# Designing a minibinder for a LuxR-family response regulator

The target is a two-component transcriptional response regulator of the LuxR family.

Target sequence: MIRILVVDDHPLVREGLARLLVGHGFAVVGLAADGEEGIRLAVREGADVILWDLAMPGGGLDGIARLKAAAPGSRLLAVTALDDPWLGAEAIRAGADGFLPKSSSPEELRRAILDSLAGRGPCPAPPPLSPREEEVFRLLGAGLGNQEIAQALGISVKTVETHLEALKGKLGCRTTAELRARALQRGG

Starting binder: SIEEELKEALKASFESIAFLFGLYAYLKENPDKRKENKELYEALKKVYEKLGGSDEEFEKIGDEFF

Co-folded model of the target and the binder:
């Protein structure tokens, strides 16, 4: 029986995940409300797969490397309600063995757990940014407007706008305001 | 209606299903909150049963882990 540890700060979601997982034939060996408790339980109980909420305090991306170092025998499936395609790639870079949006179906969750245990966890491809797109995105995160970015990079404002459209497409943003919010979030 | 909103929330998200299962468990264990939220509780019970759940199985799971 596959042994699951659930780490999620939402008490109702945490409780309900336990019941959902047991109903699908998994053994739930622990529930943790934050990353520190999650790491302690992972070391103490040992789990085959850890469901790790990215949006919780003391956990998230920063906690992934700590968990993998403390419990290297456990697979980590990162989950989030955040609608950010960049976040999945960041979780994988941090050491997650798979990534799954919380909007996924129960069957998708079951499959992701099995695939993560087998070393084939869902691994969303990060949108590939060109070096110039990375610079534009970084400068957006620093709070620069289009003209300031153009000046900083020695390119036209029209070229900056072209990069912003490419960034919106690659990052799934509908507006430049949404893109700027994501850039500020990453830079913070 | 509450039932219609719950059915919409259940459309394919494991987080939404987990949230509703957790809320149902909470109300089952807290009679004062159940009384205050009787219509919601009955709607949750109906949805849980439609998904093939049983109160007997649900209670056993709770006892074993909480």
């Amino acid at each position: 029986m596959i042994r699951i540890l659930v780490v999620d700060d939402h008490p109702l979601v945490r409780e309900g995940l336990a019941r959902l997982l047991v109903g699908h034939g998994f053994a739930v060996v622990g529930l943790a409300a934050d990353g520190e408790e999650g790491i302690r339980l992972a070391v103490r109980e040992g789990a085959d797969v850890i469901l790790w909420d990215l949006a919780m305090p003391g956990g998230g991306l920063d906690g992934i490397a700590r968990l993998k170092a403390a419990a290297p025998g456990s697979r980590l499936l990162a989950v989030t309600a955040l609608d950010d395609p960049w976040l999945g790639a960041e979780a994988i870079r941090a050491g997650a063995d798979g990534f799954l949006p919380k909007s996924s179906s129960p069957e998708e969750l079951r499959r992701a757990i099995l695939d993560s245990l087998a070393g084939r966890g869902p691994c969303p491809a990060p949108p590939p940014l060109s070096p110039r797109e990375e610079e534009v995105f970084r400068l957006l995160g620093a709070g620069l407007g289009n003209q300031e970015i153009a000046q900083a990079l020695g390119i036209s404002v029209k070229t900056v706008e072209t990069h912003l459209e490419a960034l919106k497409g690659k990052l799934g943003c509908r507006t430049t305001a949404e893109l700027r919010a994501r850039a500020l979030q990453r830079g913070g | 209606s509450i039932e219609e909103e719950l059915k919409e929330a259940l459309k394919a998200s494991f987080e939404s299903i987990a949230f509703l299962f957790g809320l149902y468990a909470y109300l089952k264990e807290n009679p004062d909150k159940r009384k205050e939220n009787k219509e919601l509780y009955e709607a949750l019970k109906k949805v849980y049963e439609k998904l093939g759940g049983s109160d007997e199985e649900f209670e056993k799971i709770g006892d074993e882990f909480f």

All structures and effects described here are model predictions, and none has been tested by experiment.

## Design 1: Glu15Lys + Phe21Gln

With Glu15Lys + Phe21Gln, both in binder helix 2, predicted affinity falls sharply, and the binder cannot be placed reliably. Originally, Glu15 forms a salt bridge with target Lys102, while Phe21 lies against target Gly16, Arg19 and Leu20. Like charges and a lost aromatic surface could both contribute. The starting binder remains the best design so far, and changes only when a design improves on it.

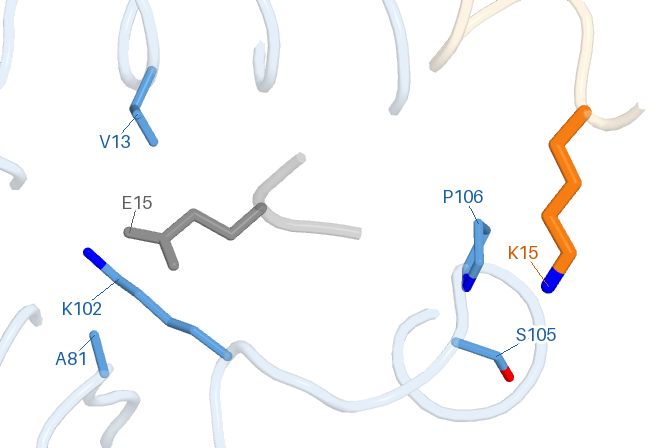
Glu15Lys overlaid on the earlier pose near target Val13 and Lys102, with the old side chain gray, the new one orange and target residues blue. Here and below, any dashes link polar atoms that lie close in one sampled model; the text goes by what most predictions agree on, which may be fewer bonds.

## Design 2: Phe14Ile + Phe65Met

Phe14Ile + Phe65Met is predicted to destabilize the complex greatly, leaving its geometry uncertain. Binder Phe14, in helix 2, normally sits among target Leu17, Val79, Leu100, Pro106 and Leu109, a hydrophobic pocket that the shorter, branched isoleucine may fill poorly. Phe65, in helix 5, has no consistent contact to lose.

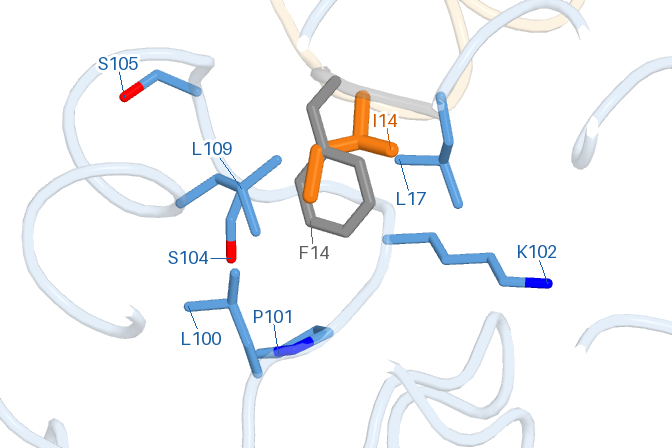
Phe14Ile with target Leu17, Leu100 and Leu109.

## Design 3: Glu15Ile + Phe65Pro

Predicted affinity decreases with Glu15Ile + Phe65Pro. Binder Ile15 still touches target Val13 and Lys102, but loses the salt bridge and backbone hydrogen bond to Lys102. Binder Ala18 and Phe19 also lose Val13. Pro65 makes no lasting contact, though proline could disturb helix 5.

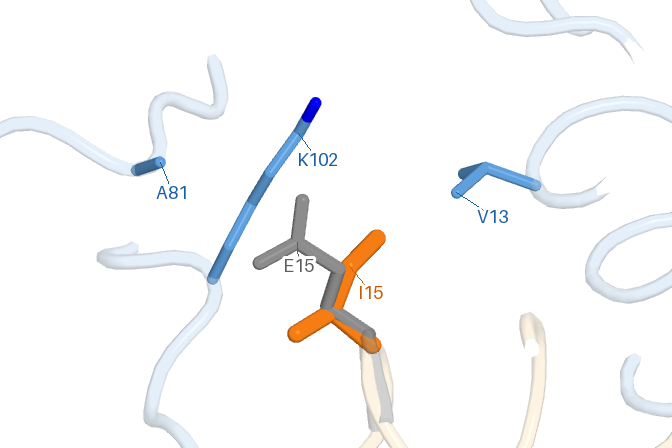
Glu15Ile with target Val13, Ala81 and Lys102.

## Design 4: Phe14Asp + Glu15Met

For Phe14Asp + Glu15Met, predicted affinity is much lower, and no dependable binding mode emerges. Aspartate would bring charge into the target's hydrophobic pocket, where shedding water is costly, and methionine cannot pair ionically with target Lys102.

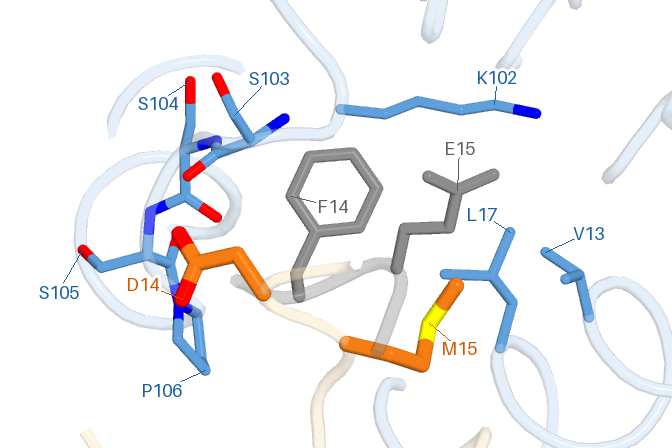
Phe14Asp + Glu15Met overlaid on the earlier pose near target Leu17, Lys102 and Pro106.

## Design 5: Ala18Val + Phe21Met

Ala18Val + Phe21Met brings a large decrease in predicted affinity, with the binder's position unresolved. Binder Ala18, in helix 2, fits against target Val13, Gly16 and Leu17, where valine may lack room. Methionine also removes the flat ring lying over target Gly16 and Leu20.

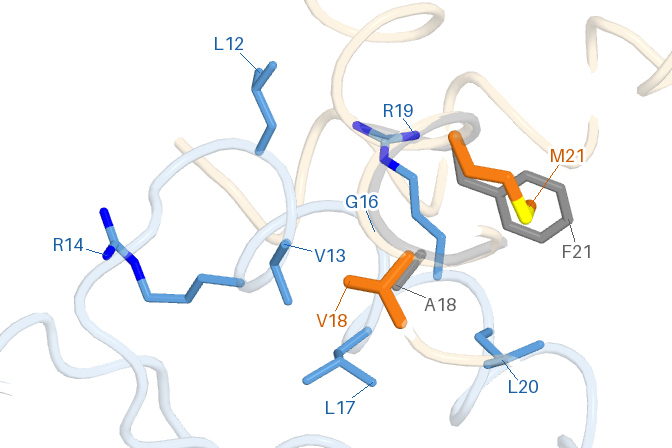
Ala18Val + Phe21Met overlaid on the earlier pose near target Val13, Gly16 and Leu20.

## Design 6: Lys7Glu + Ile17Gln

With Lys7Glu + Ile17Gln, predicted affinity increases. Binder residue 7, in helix 1, has no persistent contact either way. In helix 2, Ile17 touches target Pro106, whereas the longer Gln17 also reaches target Leu20, perhaps suiting a partly exposed pocket rim. The binder shifts: its Phe14 gains target Pro101, while its Glu15 loses target Val13 and the Lys102 salt bridge, which thus appears dispensable. Both replacements are carried forward.

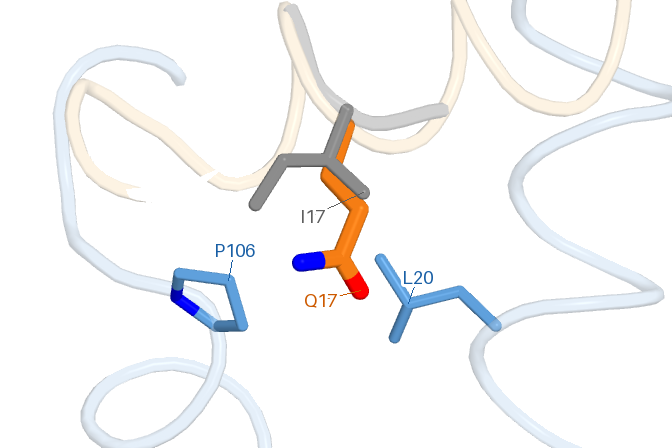
Ile17Gln with target Leu20 and Pro106.

## Design 7: Ala18Asn + Gly22Ile

Ala18Asn + Gly22Ile lowers predicted affinity steeply and yields no trustworthy arrangement. In helix 2, binder Ala18 sits close against the target helix, and Gly22 just grazes target Leu12 and Gly16. Enlarging them may hold the helices apart, and asparagine adds polarity beside target Val13 and Leu17.

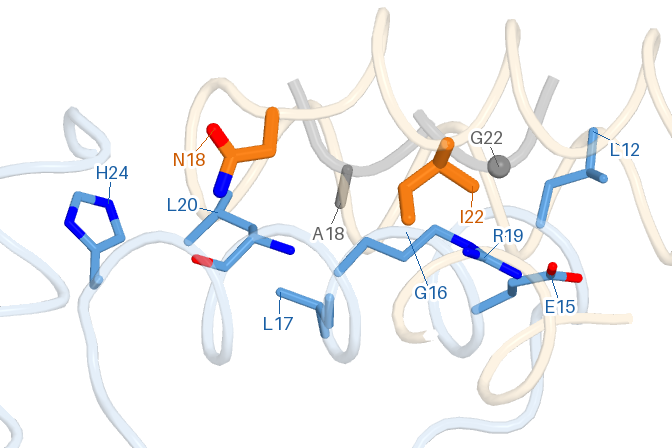
Ala18Asn + Gly22Ile overlaid on the earlier pose near target Leu12, Gly16 and Leu17.

## Design 8: Glu15Lys + Ile61Val

Predicted affinity is lower for Glu15Lys + Ile61Val. Binder Lys15 keeps the backbone hydrogen bond to target Lys102 and adds target Ala81. In helix 5, Val61 retains target Arg19 and Val22 and adds target Ala18. These gains do not explain the decrease, although repulsion between the lysines might.

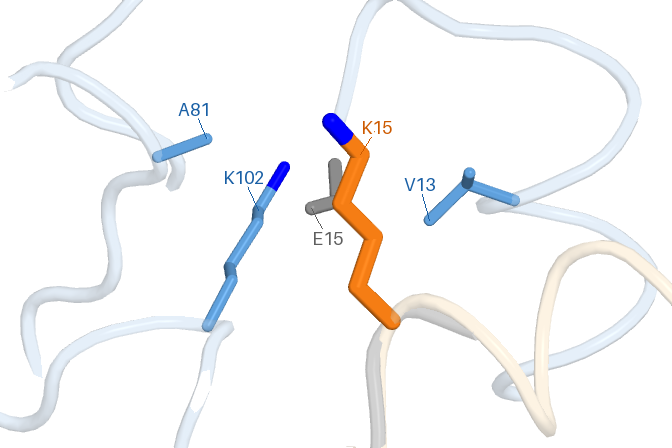
Glu15Lys with target Val13, Ala81 and Lys102.

## Design 9: Phe14Ile + Phe58Leu

Phe14Ile + Phe58Leu is predicted to destabilize the complex severely, and the binder's placement becomes unclear. Aromatic rings disappear from both the pocket and helix 5, where binder Phe58 rests against target Arg19 and hydrogen-bonds to it through the backbone. Either loss could matter.

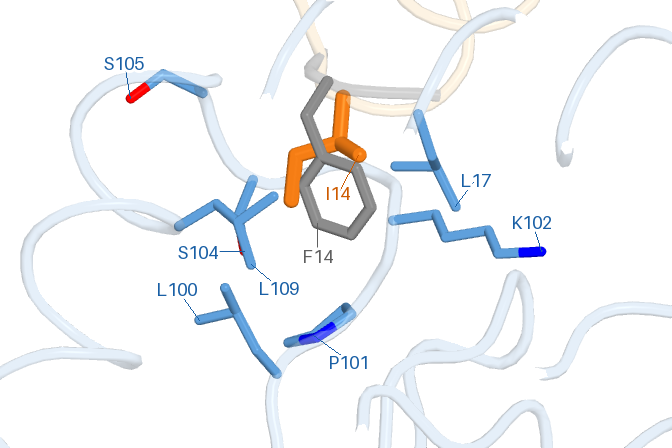
Phe14Ile with target Leu17, Pro101 and Leu109.

## Design 10: Phe14Ile + Phe21Leu

With Phe14Ile + Phe21Leu, predicted affinity decreases. Binder Ile14 keeps target Leu100 and Leu109 and adds a backbone hydrogen bond to Lys102, but loses Leu17, Val79, Pro101 and Pro106. Binder Leu21 no longer reaches target Gly16. The smaller side chains apparently cover too little of the target, despite being hydrophobic.

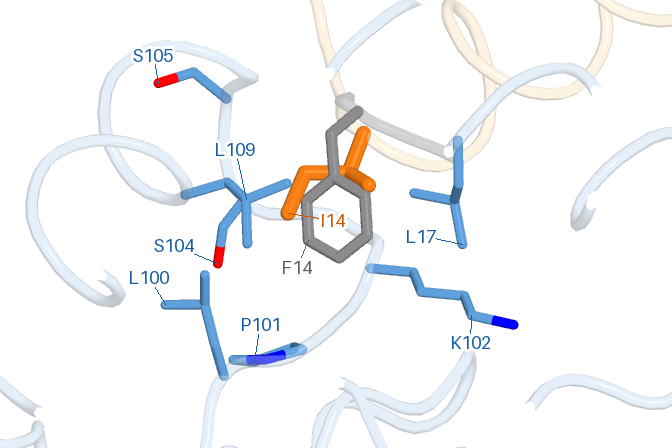
Phe14Ile with target Leu100, Lys102 and Leu109.

## Design 11: Leu10Ile + Ser13Tyr

Leu10Ile + Ser13Tyr gives a far lower predicted affinity and no well-defined complex. Binder Leu10, in helix 1, only brushes target Pro106, while Ser13, in the following loop, meets target Ser103. Tyrosine may crowd this loop, and isoleucine's branching may strain the helix.

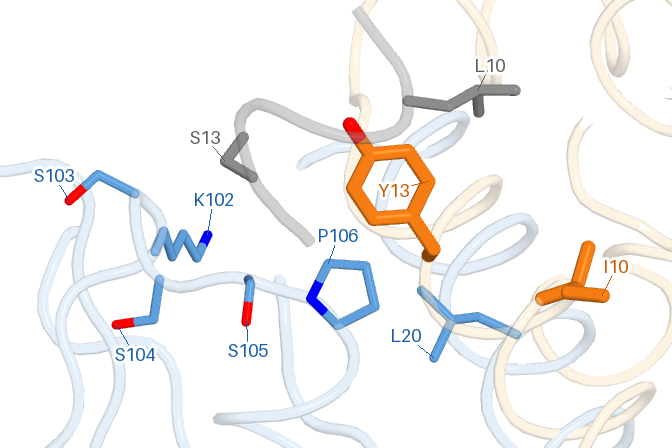
Leu10Ile + Ser13Tyr overlaid on the earlier pose near target Ser103 and Pro106.

## Design 12: Leu10Ala + Phe65Tyr

Leu10Ala + Phe65Tyr raises predicted affinity substantially. Binder Ala10, like leucine, only skims target Pro106. Phe65, by now touching target Val28 and Leu31, gives way to a tyrosine against Val29.

Contacts around target Arg19 reorganize: binder Tyr48, in helix 4, gains a hydrogen bond to it, and Asp55, in helix 5, a salt bridge. Binder Phe58 loses its backbone hydrogen bond to Arg19, and Ile61 its contact. Better polar partners for the arginine may explain the gain, but neither replacement can be credited alone. Both are kept.

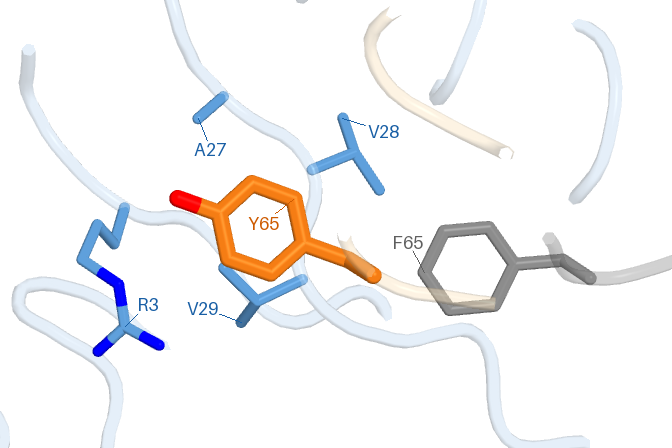
Phe65Tyr near target Val28 and Val29, with the old binder overlaid on the new pose.

## Design 13: Phe14His + Gln17Leu

Predicted affinity drops heavily with Phe14His + Gln17Leu, and the binding mode is uncertain. Histidine retains a ring, but is probably too small and polar for the target's pocket. Leucine's effect at the rim, beside target Leu20 and Pro106, cannot be separated out.

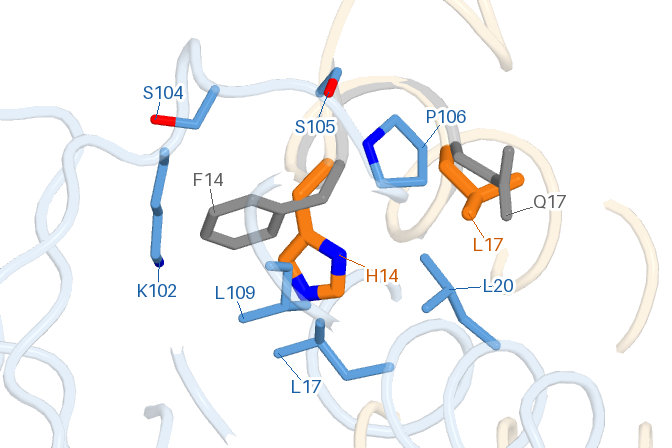
Phe14His + Gln17Leu overlaid on the earlier pose near target Leu17, Leu20 and Pro106.

## Design 14: Ala18Met + Gly52Ala

For Ala18Met + Gly52Ala, predicted affinity is much lower. Binder Met18 keeps alanine's contacts and adds target Lys102, but binder Phe14 loses target Leu17, and Phe19 loses target His10 and Leu12. The extra bulk seems to displace its neighbors. Ala52, in a binder loop, remains marginal near target Gly23.

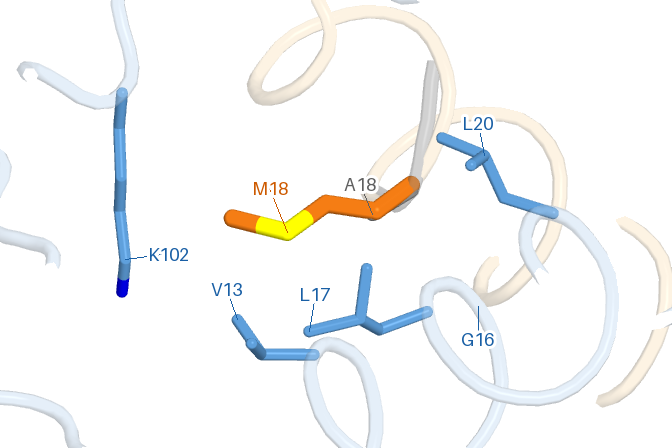
Ala18Met with target Val13, Gly16, Leu17 and Lys102.

## Design 15: Ala25Pro + Tyr26Leu

Ala25Pro + Tyr26Leu, in helix 2, is predicted to destabilize the complex strongly. Binder Leu26 meets target Leu12 more firmly than tyrosine does, but Pro25 loses target Glu15. The salt bridge from binder Asp55 to target Arg19 disappears, and binder Phe58 and Ile61 leave target Val22. Proline, lacking a backbone NH, may distort the helix.

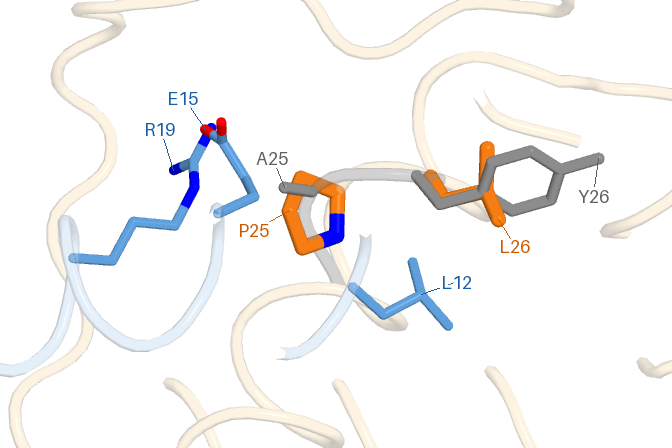
Ala25Pro + Tyr26Leu with target Leu12, Glu15 and Arg19.

## Design 16: Gly52Asp + Tyr65Phe

Predicted affinity decreases with Gly52Asp + Tyr65Phe. Binder Asp52 only grazes target Arg19, Leu20 and Gly23, and residue 65 moves from target Val29 to Val28. Binder Tyr48 and Asp55 lose their polar bonds to Arg19. This fits a role for Tyr65, though replacing the flexible loop glycine could also be responsible.

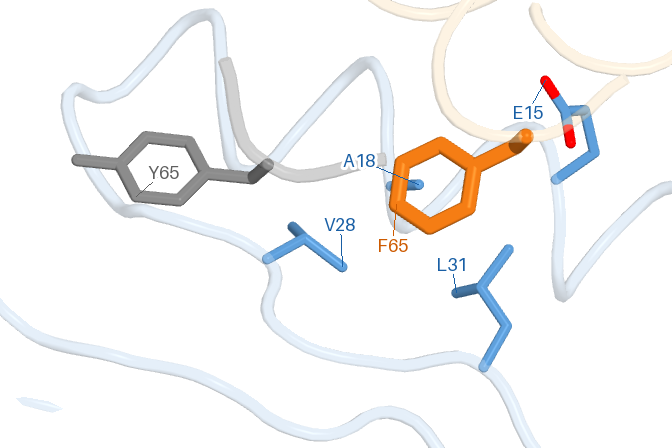
Tyr65Phe near target Val28 and Leu31, with the old binder overlaid on the new pose.

## Design 17: Gln17Lys + Ala18Leu

With Gln17Lys + Ala18Leu, predicted affinity is far lower, and the binder finds no reliable position. Lysine would place charge beside target Leu20 and Pro106. Leucine again enlarges binder residue 18, probably crowding target Val13, Gly16 and Leu17.

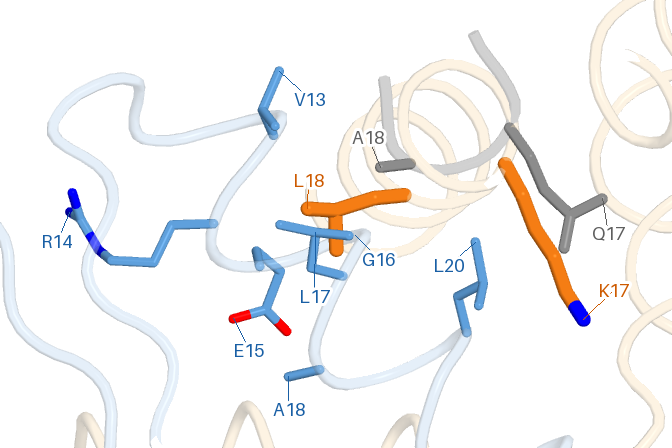
Gln17Lys + Ala18Leu overlaid on the earlier pose near target Val13, Gly16, Leu17 and Leu20.

## Design 18: Phe14Leu + Ala25Ile

Phe14Leu + Ala25Ile lowers predicted affinity. Binder Leu14 hydrogen-bonds through its backbone to target Lys102 and Ser104, but its packing shrinks to Leu17 and Leu109, suggesting an underfilled pocket. Ile25 keeps target Glu15 and Arg19. The binder shifts, losing the polar bonds from its Tyr48 and Asp55 to Arg19 and bringing its Asp63 near the like-charged target Glu37.

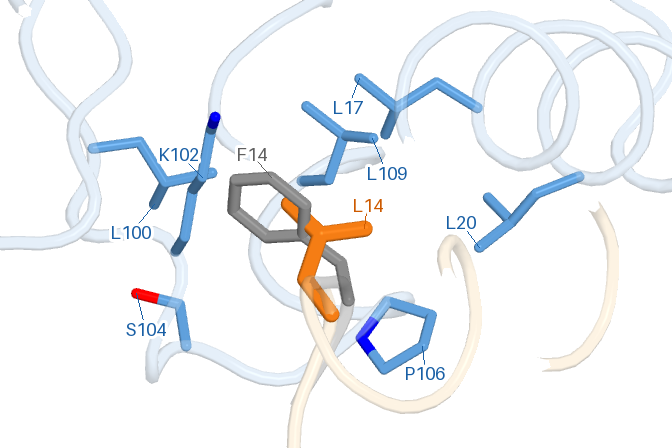
Phe14Leu with target Leu17, Leu100 and Leu109.

## What this target wants from a binder

The best design overall is design 12, carrying Lys7Glu + Leu10Ala + Ile17Gln + Phe65Tyr. Its interface is modelled with confidence, and its predicted affinity is far higher than the starting binder's.

Final binder: SIEEELEEAAKASFESQAFLFGLYAYLKENPDKRKENKELYEALKKVYEKLGGSDEEFEKIGDEYF

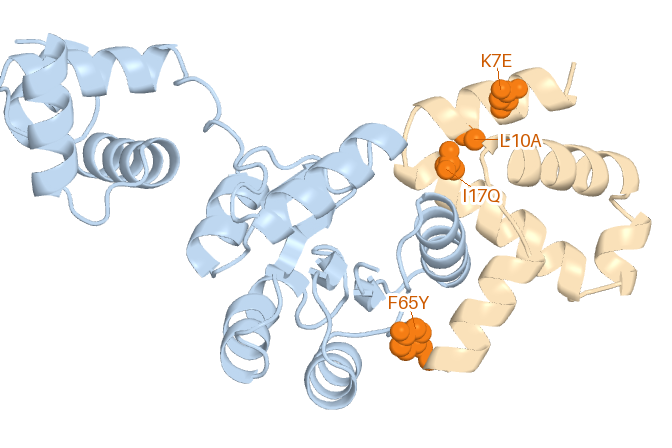
The final complex, with the target pale blue, the binder pale orange and side chains that differ from the start as orange spheres.

Because replacements come in pairs, individual preferences are inferences. The predictions favor a large, nonpolar ring at binder position 14, filling the pocket around target Leu17, Val79, Leu100 and Leu109. Along helix 2, they favor glutamate at 15 beside target Lys102, glutamine at 17 on the pocket rim, a small alanine at 18, and phenylalanine at 21 over target Gly16 and Leu20. Binder Phe19, never varied, covers target His10 and Leu12.

At target Arg19, the favored arrangement combines a hydrogen bond from binder Tyr48, a salt bridge from Asp55 and aromatic packing from Phe58. Binder Ile61 and Tyr65 extend the interface to target Val22 and Val29.

The predictions disfavor smaller or polar side chains at binder positions 14 and 21, lysine at 15, anything larger than alanine at 18, and proline within the helices. Added bulk at 13, 22, 25 or 52 also accompanies lower predicted affinity. A new contact seems of little value if it loosens the pocket or costs target Arg19 its partners.